The target was a Ham1 family protein from unclassified Candidatus Saccharibacteria.

Target sequence: MVKPVFVTGNPNKTTYFSKLIGIEFDHHKLDLGEIQSTDLRKITEDKARRAYDILRRPILVEDVGLFFNALGNLPGPFIKFFVEEREGLEKLCRMLDGFSNRRAHTVVMTTYFDGETFTHFEGGASGEIATSPRGTGGYGYDAIWCVDGYGGKTRAELNKEDDGKSYLEARPLAVIREFFMEKIDEK

Starting minibinder: VSINIKEGNFKYRISIDDDDEESRELLRRILRAAERKGSLSSFIEELREELRDDDVREERDYD

A model of the two together, with the target as the first chain:
Amino acid sequence: MVKPVFVTGNPNKTTYFSKLIGIEFDHHKLDLGEIQSTDLRKITEDKARRAYDILRRPILVEDVGLFFNALGNLPGPFIKFFVEEREGLEKLCRMLDGFSNRRAHTVVMTTYFDGETFTHFEGGASGEIATSPRGTGGYGYDAIWCVDGYGGKTRAELNKEDDGKSYLEARPLAVIREFFMEKIDEK
Amino acid sequence: VSINIKEGNFKYRISIDDDDEESRELLRRILRAAERKGSLSSFIEELREELRDDDVREERDYD
């Protein structure tokens, strides 16, 4: 198998993912814009194809969205723009104050492209959006995201062990690992 | 071609953007191999133990 490239702005993500699935990935940071879509599959396909066109090697990318069920497909992949605004987390919580439904879900899209075929590994988690930010851990939307199964705590309130578990559970890692094991065994 | 996997409270979807027998056979093989290693929950716990000395939180890229 040609060694795949994990295209991300975070080299720690490549090291971590390589460790998780037991396969070595090269890391490249490419300054690629993201297309504007609420569909993570379209975003990761476009990013992977453009990275392949530059690098001419098998590509792995990952993207995440947080979807408020009362808002349909929003904020979805645009969640990072909201988080980056001043008081963004508090504003996100307040967006749902006018609705009776605070349910939400994440989608985690991991996409592999070998130059011919896209393979998508979709995961995620269900939960709720807190009424206000809580906790001091993590980053991004962690202080407002209450993943089901953790007693109503936000991810920013979880101890290190539970936060790690919630991260791992959002991805079909066993299947991803076996997919790459099959790629190693080809020919 | 795609498959949906349910493990406890988690739902996953695996898709290959080809619809031929080779792709379907590949999906069947990887699913069978993953099932032979036990539940996905057991696999996640195994991985977590291997990584307990690492700070998973500080190594995450939060997109």
């Amino acid at each position: 198998m040609v060694k795949p490239v994990f295209v991300t702005g975070n080299p720690n993500k490549t090291t971590y993912f390589s460790k998780l699935i037991g396969i070595e990935f090269d890391h490249h940071k490419l300054d690629l814009g993201e297309i504007q879509s609420t569909d993570l599959r379209k975003i990761t396909e476009d990013k992977a194809r453009r990275a392949y066109d530059i690098l001419r090697r098998p590509i792995l990318v990952e993207d995440v969205g947080l979807f408020f069920n009362a808002l349909g497909n929003l904020p979805g992949p645009f969640i990072k723009f909201f988080v980056e605004e001043r008081e963004g987390l508090e504003k996100l919580c307040r967006m749902l104050d006018g609705f009776s439904n605070r349910r939400a879900h994440t989608v985690v899209m991991t996409t592999y492209f070998d130059g011919e075929t896209f393979t998508h590994f979709e995961g995620g988690a269900s939960g709720e959006i807190a009424t206000s930010p809580r906790g001091t851990g993590g980053y991004g939307y962690d202080a407002i995201w209450c993943v089901d199964g953790y007693g109503g705590k936000t991810r920013a309130e979880l101890n290190k062990e539970d936060d790690g578990k919630s991260y791992l559970e959002a991805r079909p890692l066993a299947v991803i690992r076996e997919f790459f094991m099959e790629k190693i065994d080809e020919k | 071609v795609s498959i949906n996997i349910k493990e406890g409270n988690f739902k996953y979807r695996i898709s290959i953007d080809d619809d031929d027998e080779e792709s379907r056979e590949l999906l069947r093989r990887i699913l069978r191999a993953a099932e032979r290693k036990g539940s996905l929950s057991s696999f996640i716990e195994e991985l977590r133990e291997e990584l307990r000395d690492d700070d998973v939180r500080e190594e995450r890229d939060y997109d």

Every structure and effect reported here was computed rather than measured.

The first candidate changed the binder's isoleucine 5 to glutamine, serine 15 to lysine and alanine 33 to methionine. Ile5 had grazed the target's Val175, Ser15 had paired backbones with His120, and Ala33 had rested on Glu178. Predicted binding worsened sharply. No reliable complex emerged, so the cause could not be traced, and the starting design remained the parent.

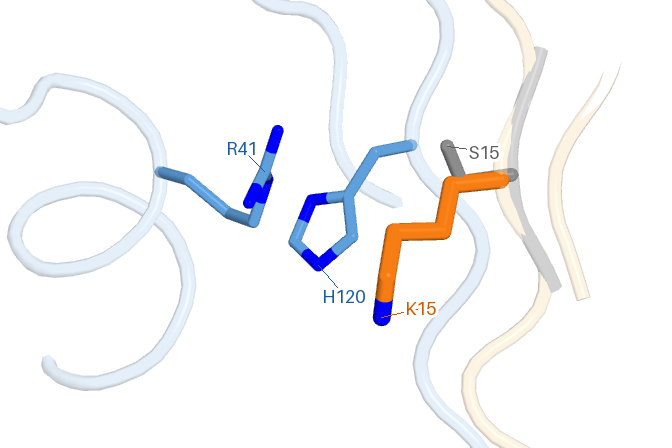
Serine 15 to lysine by the target's Arg41 and His120, with the old side chain gray, the new one orange and target residues blue. Each close-up shows one of several predicted models, with close polar atoms joined by dashes; only those that persist from model to model count as bonds in the text.

Next came isoleucine 44 to histidine, valine 56 to methionine and aspartate 63 to tyrosine. On the target, Ile44 had touched Leu168 and Glu169, Val56 had touched Tyr16 and Gly164, and Asp63 had formed a salt bridge with Lys13. According to the prediction, this variant bound much like the parent, which stayed. His44 hydrogen-bonded to the target's Arg171 backbone, Met56 reached Tyr167 and Leu168, and Tyr63 moved to Ile79 and Lys80. Gains and losses may have cancelled.

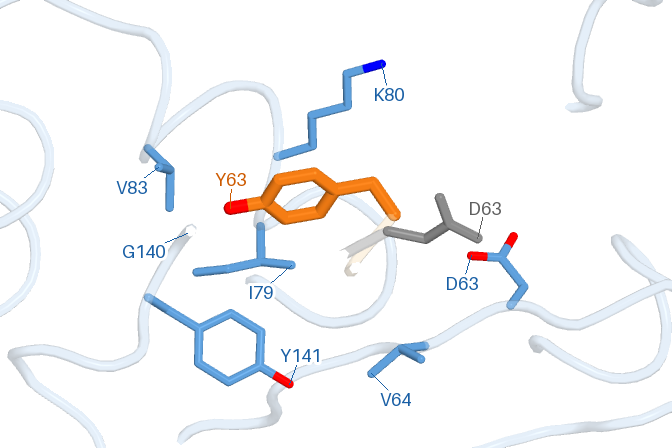
Aspartate 63 to tyrosine near the target's Ile79, Lys80 and Tyr141.

Another candidate combined tyrosine 12 to phenylalanine, arginine 29 to leucine and aspartate 55 to glutamate. Tyr12 had hydrogen-bonded to the target's Glu169 backbone, Arg29 had paired with Glu182, and Asp55 had lacked a steady partner. The swaps left a far weaker predicted binder, with no dependable pose, and were dropped. Removing both a hydroxyl and a positive charge may have cost important polar anchors.

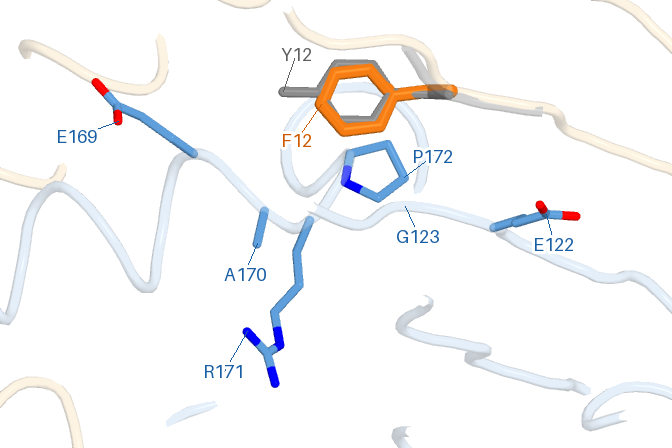
Tyrosine 12 to phenylalanine near the target's Glu169, Arg171 and Pro172.

Asparagine 9 to arginine, isoleucine 30 to valine and alanine 33 to arginine followed. Asn9 had made no steady contact, while Ile30 and Ala33, in the binder's first helix, had shared the target's Glu178, with Ile30 also on Val175 and Phe179. The computed effect was a probable improvement, and this became the parent. Arg9 reached the target's Asp148, Val30 kept the hydrophobic contacts, and Arg33 formed salt bridges with Glu178, Glu182 and Asp185. A positive charge plausibly suited that acidic helix face, though no swap was isolated.

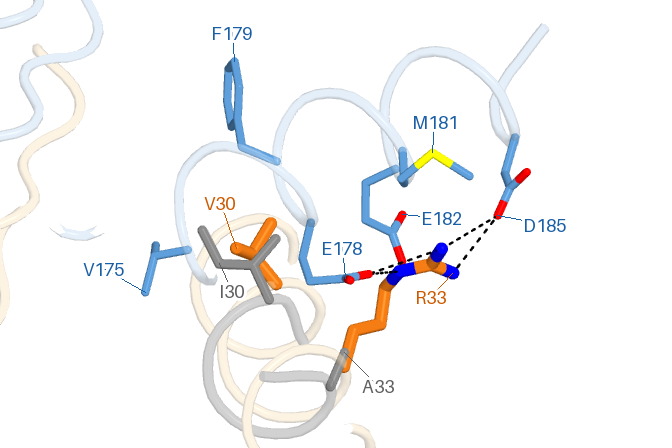
Isoleucine 30 to valine and alanine 33 to arginine by the target's Phe179, Glu178, Glu182 and Asp185.

The following swaps were arginine 9 to leucine, valine 56 to isoleucine and glutamate 58 to alanine. Arg9 had hydrogen-bonded to the target's Asp148 backbone, Val56 had touched Tyr16 and Gly164, and Glu58 had brushed Asn12 and Tyr139. Predicted binding held, and the parent was kept. Leu9 still touched the target's Asp148, Ile56 shifted toward Tyr167 and Leu168, and Ala58's backbone bonded to Tyr139. Arg9's hydrogen bond looked dispensable.

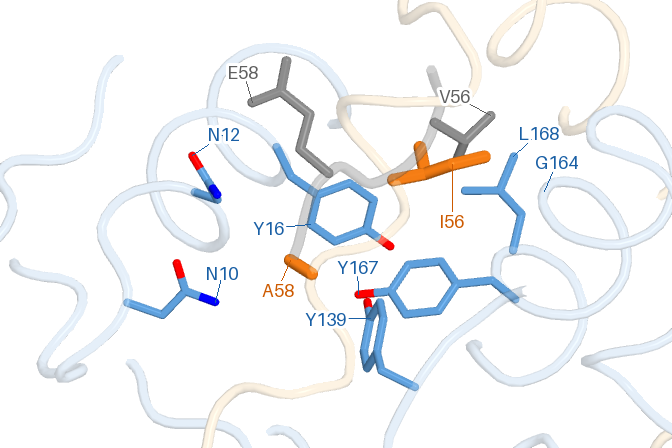
Valine 56 to isoleucine and glutamate 58 to alanine near the target's Tyr16, Tyr139, Tyr167 and Leu168.

Then came aspartate 17 to alanine, phenylalanine 43 to isoleucine and aspartate 61 to lysine. Asp17 had sat between the target's oppositely charged Arg41 and Glu45, Phe43 had covered Leu173, Ala174 and Arg177, and Asp61 had skimmed Asn10 and Lys13. The variant was predicted to bind no differently from the parent and was not kept. Ile43 lost the target's Leu173, and Ala17 retained a backbone bond to Phe118. Shedding an attraction and a repulsion together may have evened out.

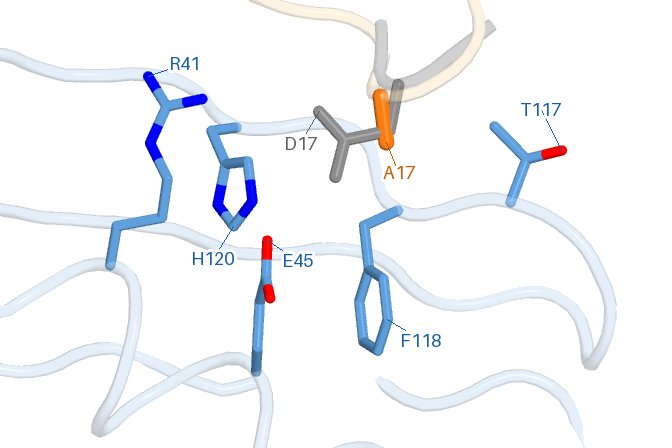
Aspartate 17 to alanine near the target's Arg41, Glu45 and Phe118.

Serine 15 to threonine, aspartate 55 to alanine and glutamate 59 to methionine were tried together. Ser15 had bonded to the target's Arg41 and His120, Asp55 had been unengaged, and Glu59 had only grazed Asn10, Asn12 and Tyr139. The swaps left a stronger predicted binder, the new parent. Thr15 lay against the target's His120, Ala55 against Tyr16, and Met59 among Lys13, Tyr16, Phe17, Leu20 and Tyr167. Trading acids for nonpolar side chains probably suited this aromatic patch, although the credit could not be divided.

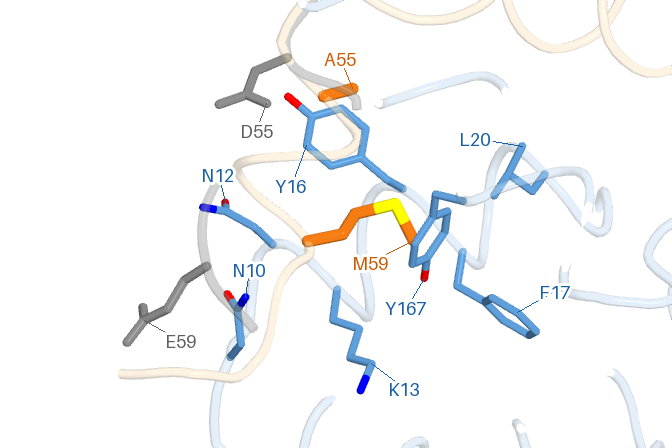
Glutamate 59 to methionine and aspartate 55 to alanine by the target's Tyr16, Phe17, Leu20 and Tyr167, with the old binder laid onto the new pose.

The next candidate carried aspartate 53 to tryptophan, valine 56 to leucine and arginine 60 to glycine. Asp53 had brushed the target's Lys160, Val56 had touched Gly164 and Tyr167, and Arg60 had formed salt bridges with Asp142 and Asp163. The prediction was a probable impairment, so the parent stood. Trp53 found the target's Gly164 and Leu168, and Leu56 kept Tyr167, but Gly60 lost the salt bridges. That loss, and glycine's flexibility within a helix, offered a likely explanation.

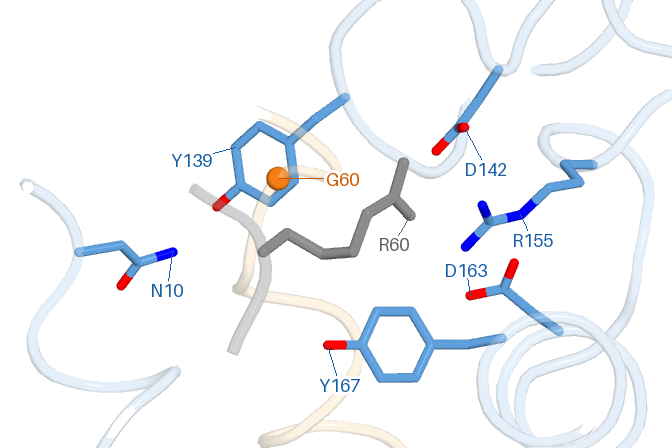
Arginine 60 to glycine near the target's Asp142, Asp163 and Tyr167.

Aspartate 61 to histidine was tested alone, at a loop position that had skimmed the target's Asn10, Lys13 and Tyr139. Predicted binding was essentially unchanged, and the swap was set aside. His61 merely grazed the target's Tyr139, suggesting a peripheral position.

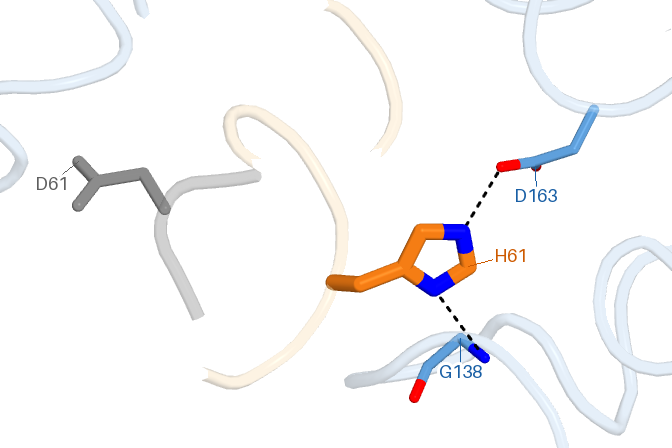
Aspartate 61 to histidine with the target's Gly138 and Asp163, the old binder laid onto the new pose.

Alanine 34 to methionine altered a residue resting on the target's Ala174 and Val175. According to the prediction, the variant bound about as well as the parent, which was retained. Met34 added the target's Glu178, while the binder's Arg9 lost Asp148. There was apparently room for bulk but little reward.

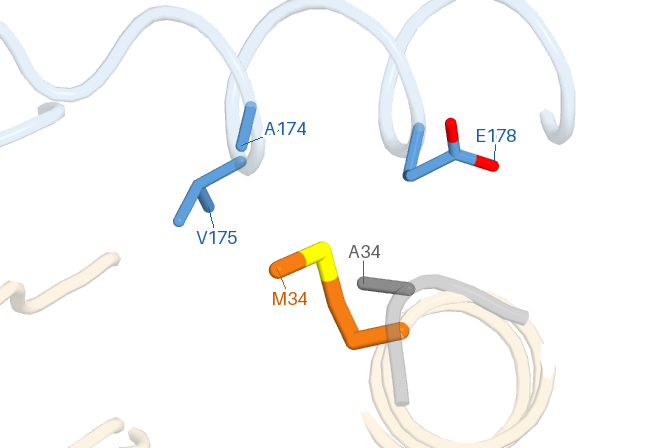
Alanine 34 to methionine by the target's Ala174, Val175 and Glu178.

Arginine 29 to lysine, arginine 48 to histidine and tyrosine 62 to phenylalanine came next. Arg29 had paired with the target's Glu182, Arg48 had paired with Glu161 while lying along Lys165 and Leu168, and Tyr62 had touched Tyr139. The swaps left a weaker predicted binder and were discarded. Lys29 kept its salt bridge and Phe62 gained neighbors, including the target's Ile79 and Val83. His48 no longer reached the target's Leu168, and the binder's Met59 slipped off Leu20, so poorer hydrophobic packing may have mattered.

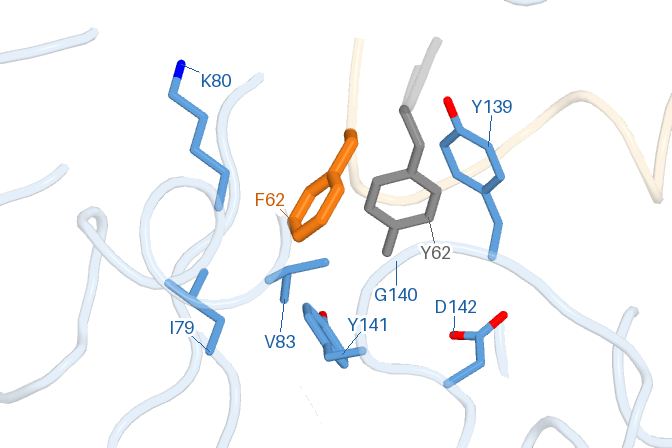
Tyrosine 62 to phenylalanine near the target's Ile79, Val83 and Tyr139.

Another set was threonine 15 to tryptophan, alanine 55 to methionine and glutamate 58 to lysine. Thr15 had paired with the target's His120, Ala55 had touched Tyr16, and Glu58 had hydrogen-bonded to Tyr16. The computed effect was a probable impairment, leaving the parent in place. Trp15 spread over the target's Arg41, Met109 and Glu122, Met55 stayed on Tyr16, and Lys58 lost the hydrogen bond to it. That loss, or crowding at the paired strands, could have been responsible.

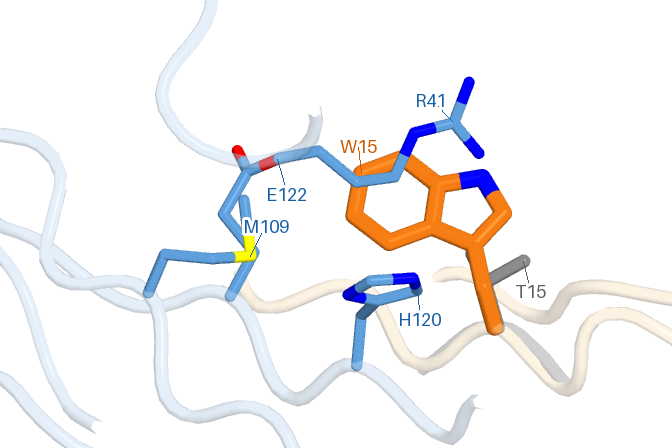
Threonine 15 to tryptophan by the target's Arg41, Met109, His120 and Glu122.

Isoleucine 14 to valine, arginine 33 to phenylalanine and leucine 47 to alanine followed. Ile14 had nestled against the target's Phe121, Pro172 and Val175, Arg33 had paired with Glu182 and Asp185, and Leu47 had touched Leu20 and Leu173. Predicted binding fell steeply, and the parent stayed. No trustworthy pose was available, but shrinking hydrophobic anchors while removing a complementary charge was a plausible cause.

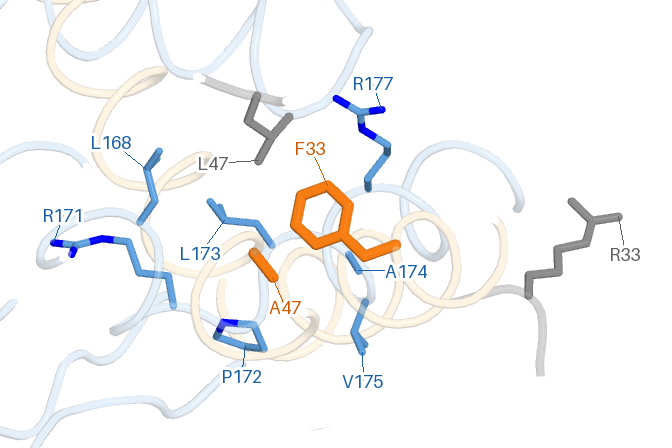
Arginine 33 to phenylalanine and leucine 47 to alanine with the target's Leu173, Ala174 and Arg177, the variant laid onto the earlier pose.

Then came tyrosine 12 to lysine, aspartate 17 to lysine and leucine 47 to glutamate. Tyr12 had bonded to the target's Glu169 backbone, Asp17 had sat near the like-charged Glu45, and Leu47 had touched Leu20 and Leu173. The variant was predicted to bind worse than the parent and was dropped. Lys12 kept the hydrogen bond and Lys17 paired with the target's Glu45, but Glu47 left both leucines. A carboxylate probably suited that nonpolar site poorly.

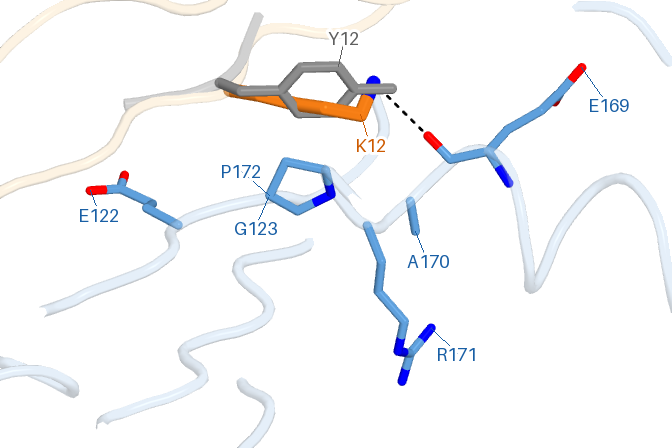
Tyrosine 12 to lysine near the target's Glu169, Arg171 and Pro172.

Aspartate 54 to glutamate lengthened a loop residue that had touched the target's Lys160. It left an equally good binder by prediction and was not adopted. Glu54 formed a salt bridge with that lysine, perhaps too exposed to water to add much.

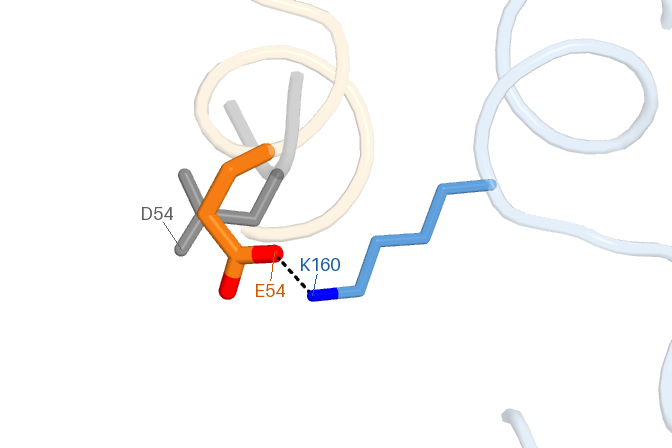
Aspartate 54 to glutamate beside the target's Lys160.

Arginine 48 to methionine replaced a residue of the binder's second helix that had paired with the target's Glu161 and lain along Lys165 and Leu168. The prediction was a probable improvement, and this became the parent. Met48 gave up the salt bridge and settled on the target's Glu161, Gly164 and Leu168. Since this swap was isolated, it suggested that a flexible nonpolar chain served better than a charge here. Unlike the earlier histidine, it still reached the target's Leu168.

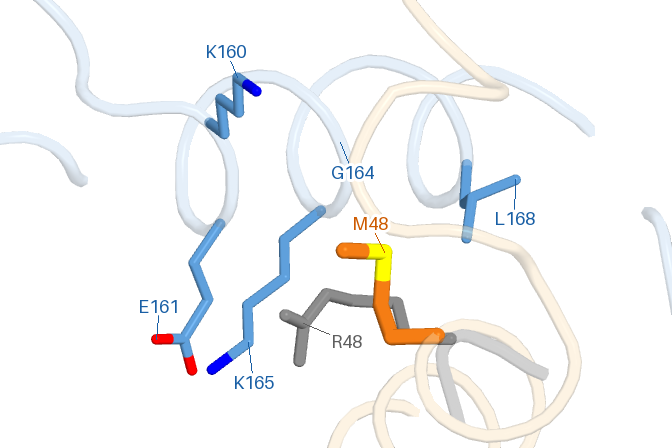
Arginine 48 to methionine by the target's Glu161, Gly164, Lys165 and Leu168.

The next swaps were phenylalanine 10 to leucine, isoleucine 44 to valine and aspartate 63 to serine. Phe10 and Ile44 had both touched the target's Glu169, while Asp63 had engaged Thr8, Gly9 and Lys13. Predicted binding worsened, and the parent was kept. The smaller Leu10 and Val44 held their partners, but Ser63 had none. Losing this terminal attachment may have hurt, whereas the earlier tyrosine had found substitute contacts.

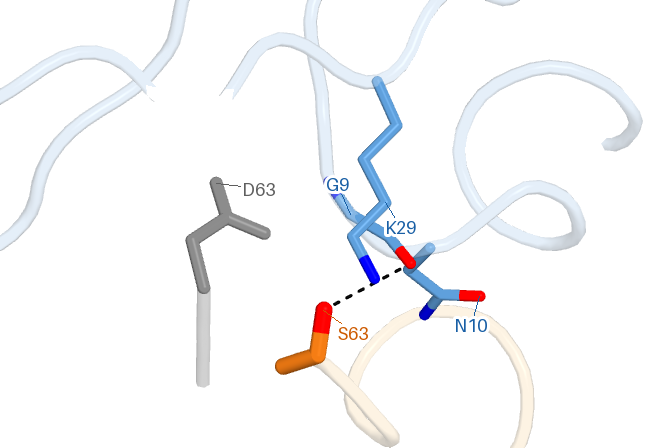
Aspartate 63 to serine near the target's Gly9, Asn10 and Lys29, with the old binder laid onto the new pose.

Leucine 47 to phenylalanine, arginine 60 to tyrosine and aspartate 61 to lysine were combined. Leu47 had touched the target's Leu20 and Leu173, Arg60 had paired with Asp142 and Asp163, and Asp61 had been marginal. According to the prediction, the variant bound worse than the parent, which remained. Phe47 shifted from the target's Leu173 toward Tyr16 and Leu168, and neither Tyr60 nor Lys61 held a steady contact. The missing salt bridges were again a likely contributor.

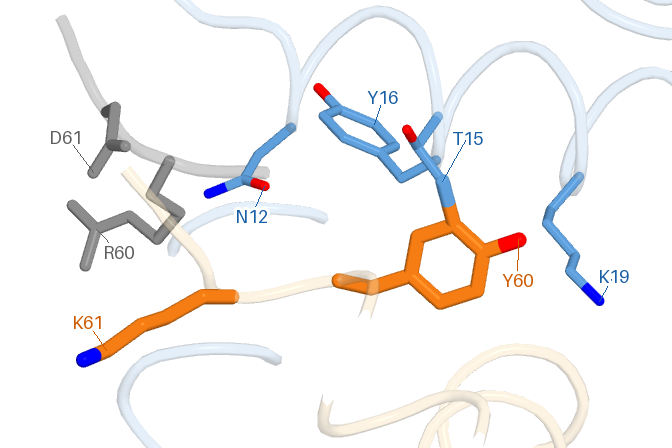
Arginine 60 to tyrosine and aspartate 61 to lysine with the target's Asn12, Tyr16 and Lys19, the old binder laid onto the new pose.

The best design carried Arg9, Thr15, Val30, Arg33, Met48, Ala55 and Met59. It had a confidently modelled interface and was predicted to bind far better than the start.

Final sequence: VSINIKEGRFKYRITIDDDDEESRELLRRVLRRAERKGSLSSFIEELMEELRDDAVREMRDYD

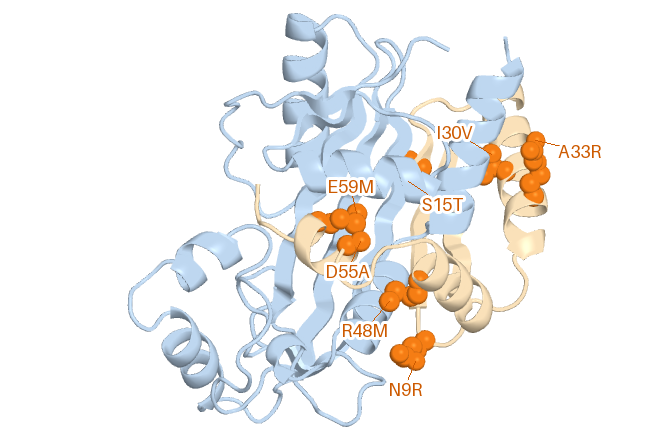
The final complex, with the target pale blue, the binder pale orange and side chains that differ from the start as orange spheres.

The predictions favored a binder strand paired with the target's Phe118, His120 and Glu122, with a small residue such as threonine at binder position 15 and Tyr12 bonding to the target's Glu169 backbone. They favored nonpolar side chains on the target's hydrophobic patches: Ile14 and Val30 on Val175, Leu47 on Leu20 and Leu173, Met48 on Leu168, and Ala55 and Met59 around Tyr16. Binder arginines suited the acidic sites, with Arg29 and Arg33 facing the target's Glu178, Glu182 and Asp185, and Arg60 facing Asp142 and Asp163.

Candidates that replaced those arginines, changed Tyr12 or Leu47, or put a large residue at position 15 were predicted to bind worse, though these swaps always came in groups. Extra bulk at binder position 34 and changes to the loop residues at 54 and 61 brought no predicted gain.